Shaping a nanobody loop against a Bacteroidota zinc ribbon protein

A protein surface that mixes greasy and charged side chains poses an awkward chemical problem. A binder gains by covering the nonpolar groups, but it pays for every polar group that it strips of water and leaves without a partner. The target here, a putative zinc ribbon domain-containing protein from Bacteroidota, offered such a site, with methionines, isoleucines and prolines lying among acidic and basic residues on loops and helices. The binder was a nanobody, a single antibody domain. All structures and binding outcomes described here were computed, and none was measured.

Target sequence: MEKFCQSCSMPLDSNEIRGTEKDGSKSNEYCIYCYKDGAFTSPNMSMKQMETIVKMQMEKRHIPANIITMAVEALPNLKRWKKNAL

Starting nanobody: EVQLVESGGGLVQPGGSLRLSCAASGFTFSNSAMSWVRQAPGKGLEWIGRIKSSGSTKYNPSLKSLVTISRDNSKNTLYLQMNSLRAEDTATYYCARSPGEDSTSVRGLIWRGYWGQGTTVTVSS

Folding the sequences together gives this model.
Amino acid sequence: MEKFCQSCSMPLDSNEIRGTEKDGSKSNEYCIYCYKDGAFTSPNMSMKQMETIVKMQMEKRHIPANIITMAVEALPNLKRWKKNAL
Amino acid sequence: EVQLVESGGGLVQPGGSLRLSCAASGFTFSNSAMSWVRQAPGKGLEWIGRIKSSGSTKYNPSLKSLVTISRDNSKNTLYLQMNSLRAEDTATYYCARSPGEDSTSVRGLIWRGYWGQGTTVTVSS
């Protein structure tokens, strides 16, 4: 299973991209832009705000619009945003 | 600015062959790994393969016998040769600059690659 950030969907394909826990160890679930020191960097951000950020980042890379839509529509299934995650 | 422009798509008969081109500009093409990805109507993305800056290739095992990826660094151009085409090969074909030499993940391409706009191949009688 490919590992990717459970907040923004970014692939976790190097240790430098991984976020950090309180003890300084690397996260297996979140990227450094979303998660530091055991906490989300923007804890009050809504999923809609995250969708906007993801869309903007992908547009910078000229990702075709239909592919951006597919990526944005996958965000609700991520651990951070799931209503059923406990 | 990174630009990738695919060309060579169109209508082709079943059993036919087609070579797609991808003209690259705005980066050092000779130092970059490049990939081909396709999307059939109503389906998800399918990784076709990648070619390293060295010319070393890796392919999706299900497509390996049907495709050949090559590059011409003097022309900043990536190629996809397709043979024995079938109706199921109808798709939009995209070239992409890979985020790294070992990238074989569609998600990595979506998040860290740069993409062309695609060229449409239709395989029909």

Residues are numbered sequentially along each chain, without an antibody numbering scheme. At each step a script made mutations in the parent, meaning the best design so far. The starting nanobody could not be placed on the target with confidence, so its contacts were unknown.

Step 1. Arginine 112, in the nanobody's third binding loop (CDR3), was mutated to serine, trading a long, positive side chain for a short, neutral one. The variant ranked lower than the parent. It had no reliable position on the target either, so the loss could not be traced to a contact.

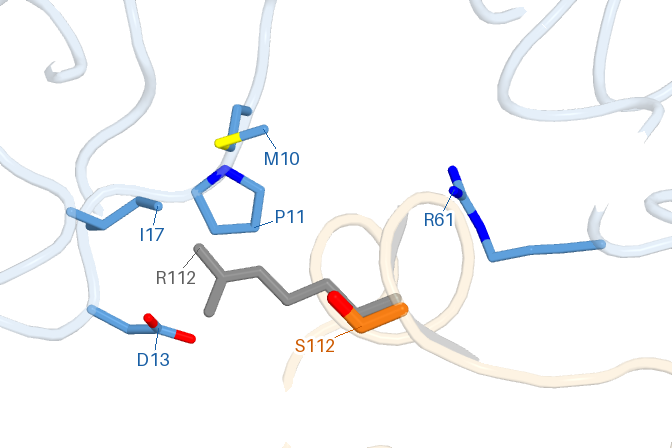
Arginine 112 to serine near target Met10, Asp13 and Arg61, with the old side chain in gray, the new one in orange and target residues in blue. The close-ups each come from a single predicted structure, whose polar contacts are dashed; a bond that most other predictions lack is treated as absent in the text.

Step 2. Arginine 112 to serine was paired with tryptophan 111 to leucine, which replaced a broad aromatic ring in CDR3 with a smaller, branched hydrocarbon. Predicted affinity decreased. The binding geometry remained uncertain, and since the serine had been unfavorable alone, the leucine could not be judged separately.

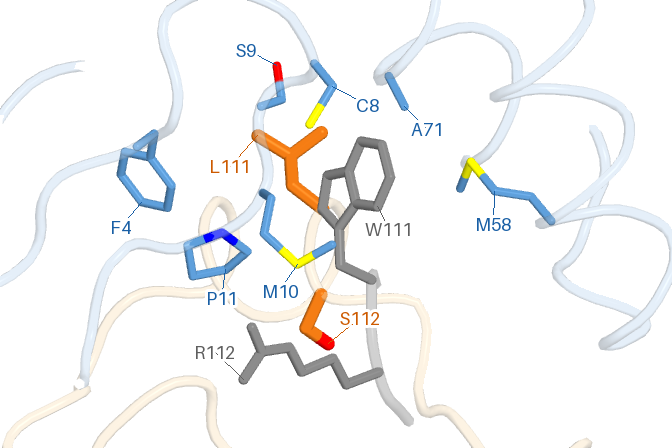
Tryptophan 111 to leucine and arginine 112 to serine, with target Ser9, Met10, Pro11 and Met58.

Step 3. Three CDR3 mutations came together: serine 105 to alanine, arginine 107 to leucine and tyrosine 114 to proline. Computed binding went down, and no trustworthy arrangement of the complex emerged. Each mutation removed a polar group, and proline also restricts the backbone, but there were no contacts to show which change mattered.

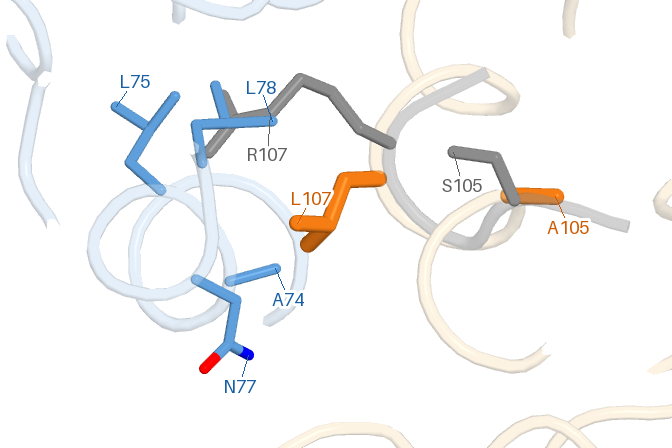
Arginine 107 to leucine and serine 105 to alanine, with the old binder laid onto the new pose near target Ala74, Leu75 and Leu78.

Step 4. Glutamate 101 to aspartate shortened an acidic side chain in CDR3, while arginine 107 to leucine and arginine 112 to phenylalanine exchanged positive charges for hydrophobic groups. The combination was predicted to impair binding, and the starting design remained the parent. A greasier loop was evidently not enough to give the nanobody a definite place on the target.

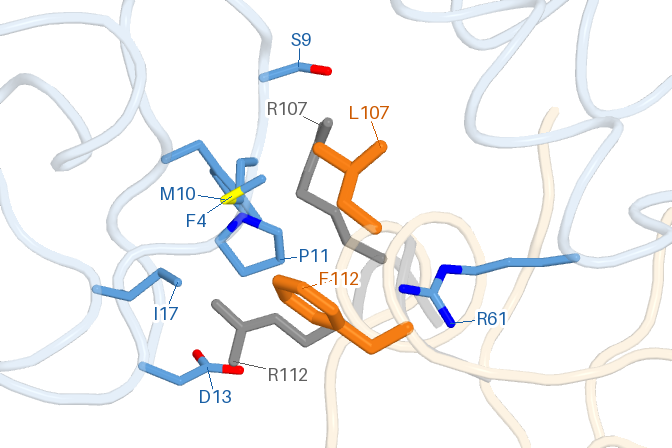
Arginine 112 to phenylalanine and arginine 107 to leucine, with target Phe4, Met10, Asp13 and Arg61.

Step 5. Tryptophan 111 was mutated to tyrosine, keeping an aromatic ring at this CDR3 position but making it smaller and adding a hydroxyl. Predicted affinity increased greatly, and the variant became the parent. The complex could now be modelled with confidence. Tyr111 lay against target Ser9, Pro11 and Met58, and its backbone formed a hydrogen bond with target Arg61. The single ring probably fitted between the target's loop and helix in a way that the wider tryptophan could not.

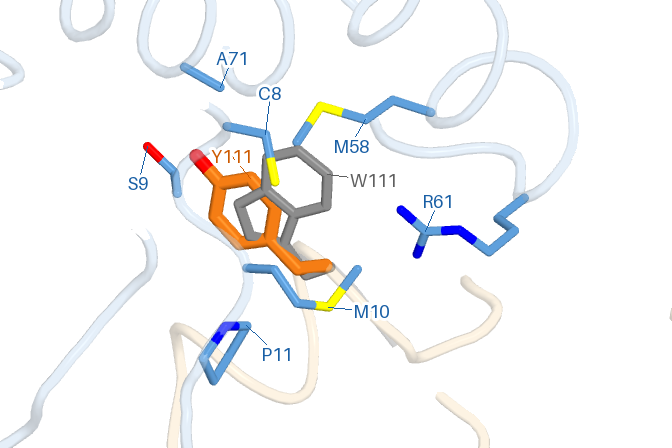
Tryptophan 111 to tyrosine, with target Ser9, Pro11, Met58 and Arg61.

Step 6. Glycine 108 to serine and arginine 112 to glycine were made together in CDR3. Gly108 had only grazed target Glu2 and Pro11, whereas Arg112 had rested on target Met10 and formed a salt bridge with Asp13. The variant ranked higher and was carried forward. Ser108 now sat against target Phe4, while Gly112 just brushed target Pro11 and Arg61. Elsewhere, binder Pro99 settled onto target Pro11, and the backbones of binder Gly100 and Thr104 gained hydrogen bonds to target Asp13 and Glu2, respectively. Binder Gln39 lost its hydrogen bond to target Asn66, and binder Arg107 its packing against target Glu2 and Pro11. The loop seemed to have reseated itself, gaining enough to outweigh the salt bridge, though neither mutation could be credited alone.

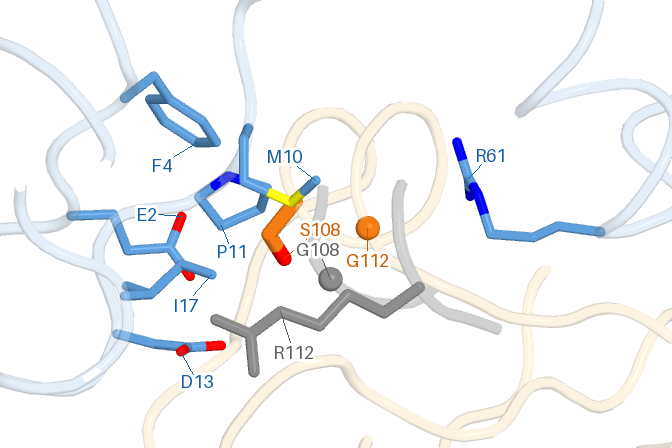
Arginine 112 to glycine and glycine 108 to serine, with target Glu2, Phe4, Met10, Pro11 and Asp13.

Step 7. The CDR3 mutations were serine 103 to asparagine, arginine 107 to phenylalanine and leucine 109 to valine. Arg107 had leaned on target Phe4. Ser103 had made only faint contact with target Glu2 and Asp13, as had Leu109 with target Arg61 and Ile63. Computed binding went down sharply, and the nanobody's placement became uncertain. Removing a positive charge near the target's acidic loop may have contributed, but that change was not isolated.

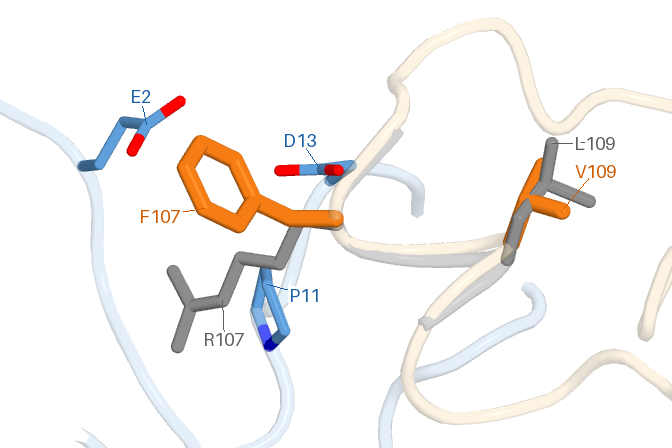
Arginine 107 to phenylalanine and leucine 109 to valine, with the old binder laid onto the new pose near target Glu2, Pro11 and Asp13.

Step 8. Aspartate 102 to tyrosine, tyrosine 111 to leucine and glycine 112 to glutamine were combined in CDR3. In the parent, Tyr111 lay against target Ser9 and Ala71, with hydrogen bonds from its hydroxyl to the Ala71 backbone and from its own backbone to target Arg61. Asp102 skimmed target Glu2, and Gly112 skimmed target Pro11 and Arg61. The set was expected to reduce affinity greatly, and it left no dependable model of the complex. Leucine has neither the ring nor the hydroxyl of tyrosine, a plausible cause, although the bulk added at the other positions could also have hurt.

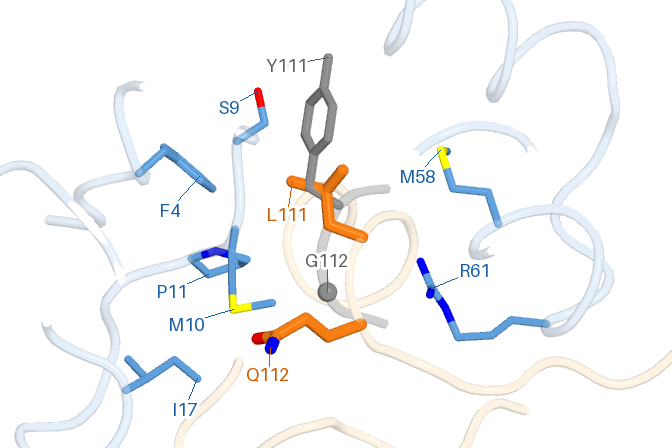
Tyrosine 111 to leucine and glycine 112 to glutamine, with target Ser9, Pro11, Met58 and Arg61.

Step 9. Serine 98 to proline, glutamate 101 to glutamine and serine 103 to alanine altered the early part of CDR3. Ser98 and Glu101 had no lasting contact with the target, and Ser103 lightly touched target Glu2 and Asp13. These mutations were predicted to improve binding, and all three passed into the new parent. The contacts did not explain the gain, as Pro98 and Gln101 found no steady partner and Ala103 only grazed target Glu2. Proline may have stiffened the base of the loop, or losing a negative charge may have eased the approach to the target's acidic residues.

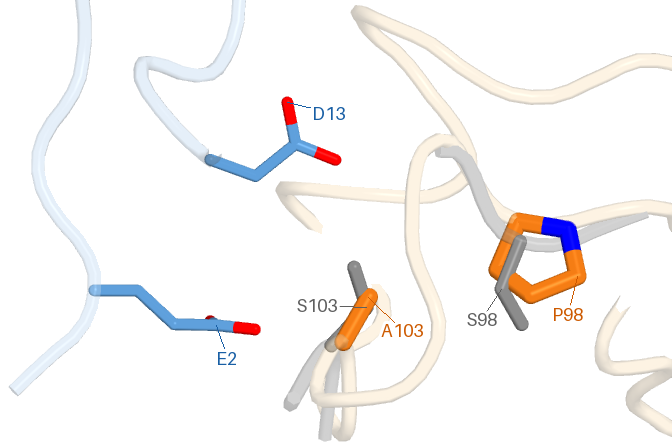
Serine 103 to alanine and serine 98 to proline, with target Glu2 and Asp13.

Step 10. Serine 105, a CDR3 residue hydrogen bonded to target Glu2, was mutated to asparagine. The variant ranked far lower. Asn105 still made a hydrogen bond to Glu2, so the contacts gave no clear reason. Perhaps the longer amide could keep that bond only in a less comfortable loop geometry.

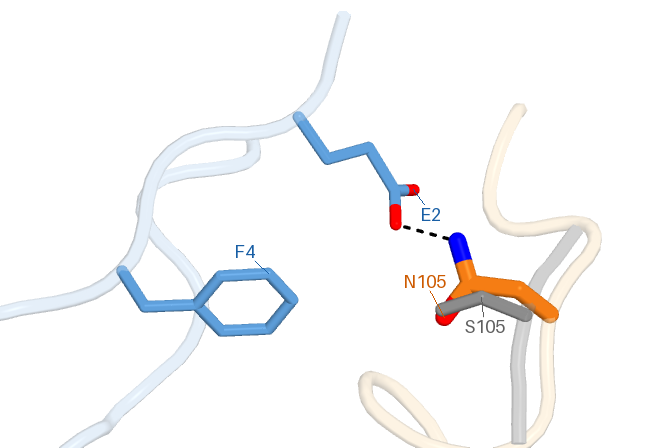
Serine 105 to asparagine, with target Glu2 and Phe4.

Step 11. Serine 105 to glycine was combined with tyrosine 111 to tryptophan. The serine had bonded to target Glu2, and the tyrosine had engaged target Ser9, Arg61 and Ala71. Predicted affinity decreased steeply, and the interface could no longer be defined. Both mutations removed a hydroxyl that had a partner on the target. The result agreed with the preference for tyrosine in step 5, though the glycine may have shared the blame.

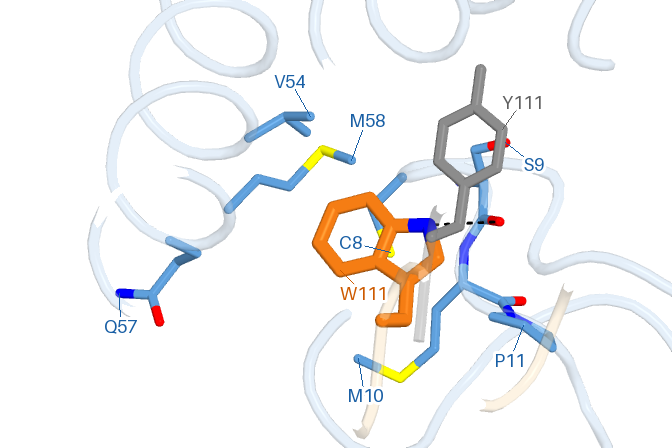
Tyrosine 111 to tryptophan, with target Ser9, Pro11, Val54 and Met58.

Step 12. Threonine 104, whose backbone formed a hydrogen bond with target Glu2, was mutated to arginine. Computed binding was essentially unchanged, and the parent was kept. Arg104 preserved the backbone bond, and binder Ser108 gained a hydrogen bond to Glu2. This CDR3 position probably tolerated so different a side chain because its contact ran through the main chain. A positive charge near a glutamate brought no automatic reward.

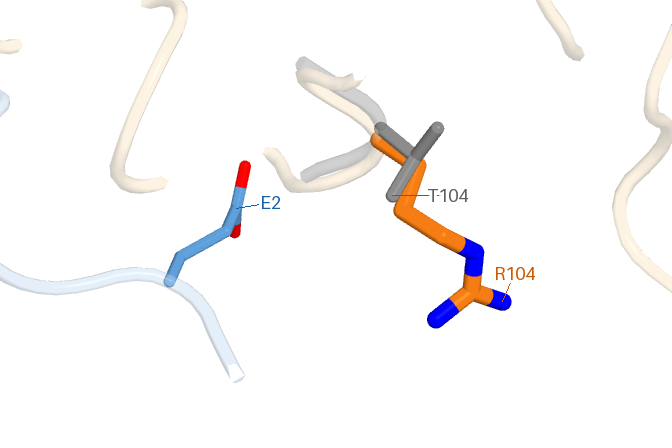
Threonine 104 to arginine, with target Glu2.

Step 13. Leucine 109 to tyrosine, tyrosine 111 to aspartate and tyrosine 114 to glutamate changed the later part of CDR3. Leu109 had brushed target Ile63, Tyr111 had held its contacts with target Ser9, Arg61 and Ala71, and Tyr114 had lain against target Arg61. The design ranked far below the parent and had no well-defined position on the target. Replacing packed rings with carboxylates, which are costly to remove from water, was a likely cause, but the mutations could not be weighed separately.

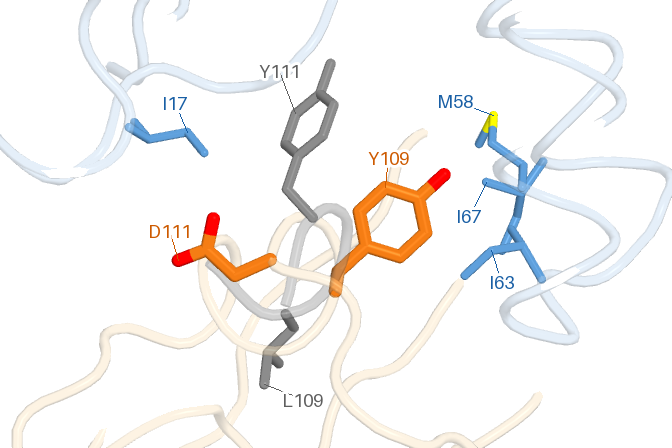
Tyrosine 111 to aspartate and leucine 109 to tyrosine, with the old binder laid onto the new pose near target Met58, Ile63 and Ile67.

Step 14. Serine 108, the CDR3 residue beside Arg107 that also rested on target Phe4, was mutated to tyrosine. This was predicted to impair binding severely. The new ring touched more of the target, spreading over Glu2, Phe4, Pro11 and Asp13, but the backbones of binder Gly100 and Thr104 lost their hydrogen bonds to Asp13 and Glu2. The tyrosine apparently acted as a wedge, gaining contacts of its own while displacing the loop around it.

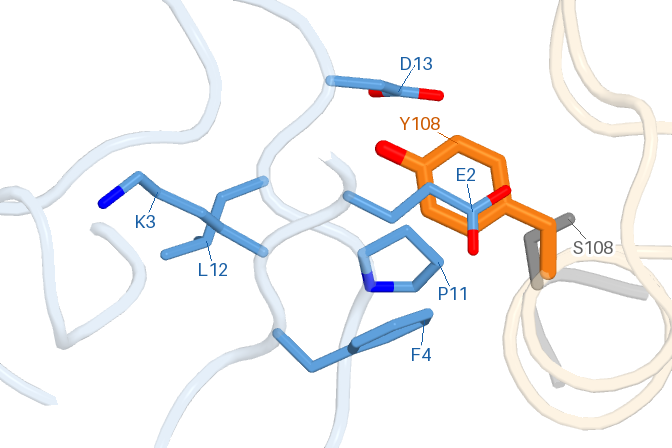
Serine 108 to tyrosine, with target Glu2, Phe4, Pro11 and Asp13.

Step 15. Serine 108 to glycine and tyrosine 111 to tryptophan restored two starting residues. The serine had contacted target Phe4, and the tyrosine target Ser9, Arg61 and Ala71. Computed binding fell a long way, and the pose became unreliable. Every design with Trp111 had shared that uncertainty, which pointed toward the tryptophan without clearing the glycine.

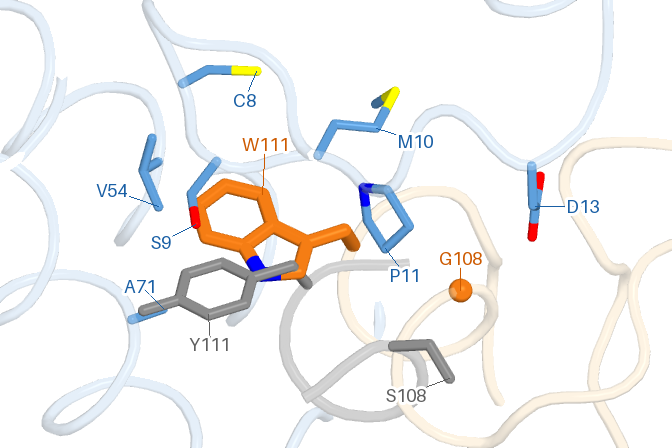
Tyrosine 111 to tryptophan and serine 108 to glycine, with target Ser9, Pro11, Asp13 and Ala71.

Step 16. Glycine 100 in CDR3, which had offered a backbone hydrogen bond to target Asp13, was mutated to leucine. The change was expected to reduce affinity by a wide margin. Leu100 pressed against Asp13, and the hydrogen bond was gone. Covering a carboxylate with hydrocarbon while taking away its partner was probably costly, and the loop may also have needed glycine's backbone freedom.

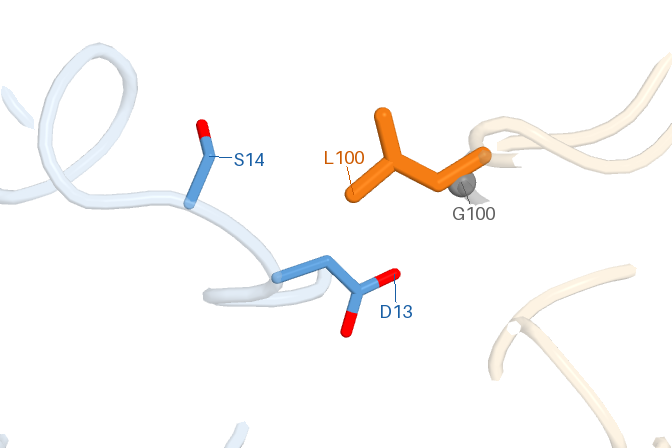
Glycine 100 to leucine, with target Asp13 and Ser14.

The best design overall came from step 9 and ranked far higher than the start. It carried serine 98 to proline, glutamate 101 to glutamine, serine 103 to alanine, glycine 108 to serine, tryptophan 111 to tyrosine and arginine 112 to glycine, and its interface was predicted with confidence.

Final nanobody: EVQLVESGGGLVQPGGSLRLSCAASGFTFSNSAMSWVRQAPGKGLEWIGRIKSSGSTKYNPSLKSLVTISRDNSKNTLYLQMNSLRAEDTATYYCARPPGQDATSVRSLIYGGYWGQGTTVTVSS

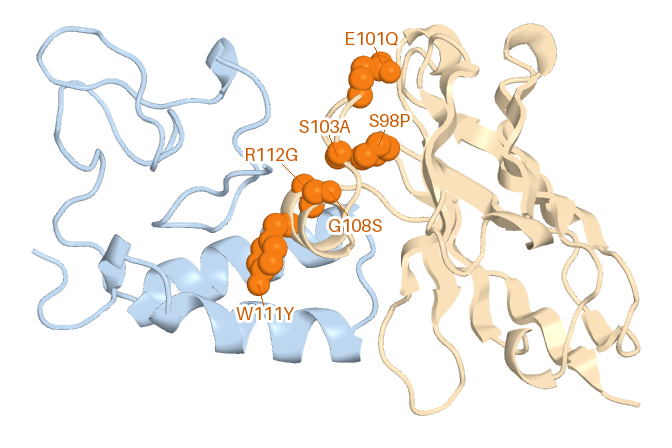
The whole final complex, with the target in pale blue, the binder in pale orange and side chains that differ from the start as orange spheres.

For this target, the predictions most clearly favored tyrosine at binder position 111, with its ring against target Ser9 and Ala71 and its hydroxyl bonded to the Ala71 backbone. Nearby, target Arg61 served as a hub, forming hydrogen bonds with the backbones of binder Ile110, Tyr111, Gly113 and Trp115, while binder Tyr114 lay against it. The target's nonpolar patch at Ile63, Pro64 and Ile67 was covered by binder Ile110 and the framework residues Leu45, Tyr94 and Trp115, although alternatives to these were never tested.

Along the target's acidic loop, the predictions favored small side chains and an accessible backbone: glycine at binder position 100 for target Asp13, serine at 105 for target Glu2, and serine at 108 against target Phe4. Binder Pro99 and Arg107 added packing on target Pro11 and Phe4, respectively, while position 104 bonded through its backbone and accepted threonine or arginine. The changes to avoid were the larger side chains tried at 100, 105 and 108, and the loss of Tyr111. Extra contact area was predicted to be a poor trade when it cost the loop its backbone hydrogen bonds to the target's carboxylates.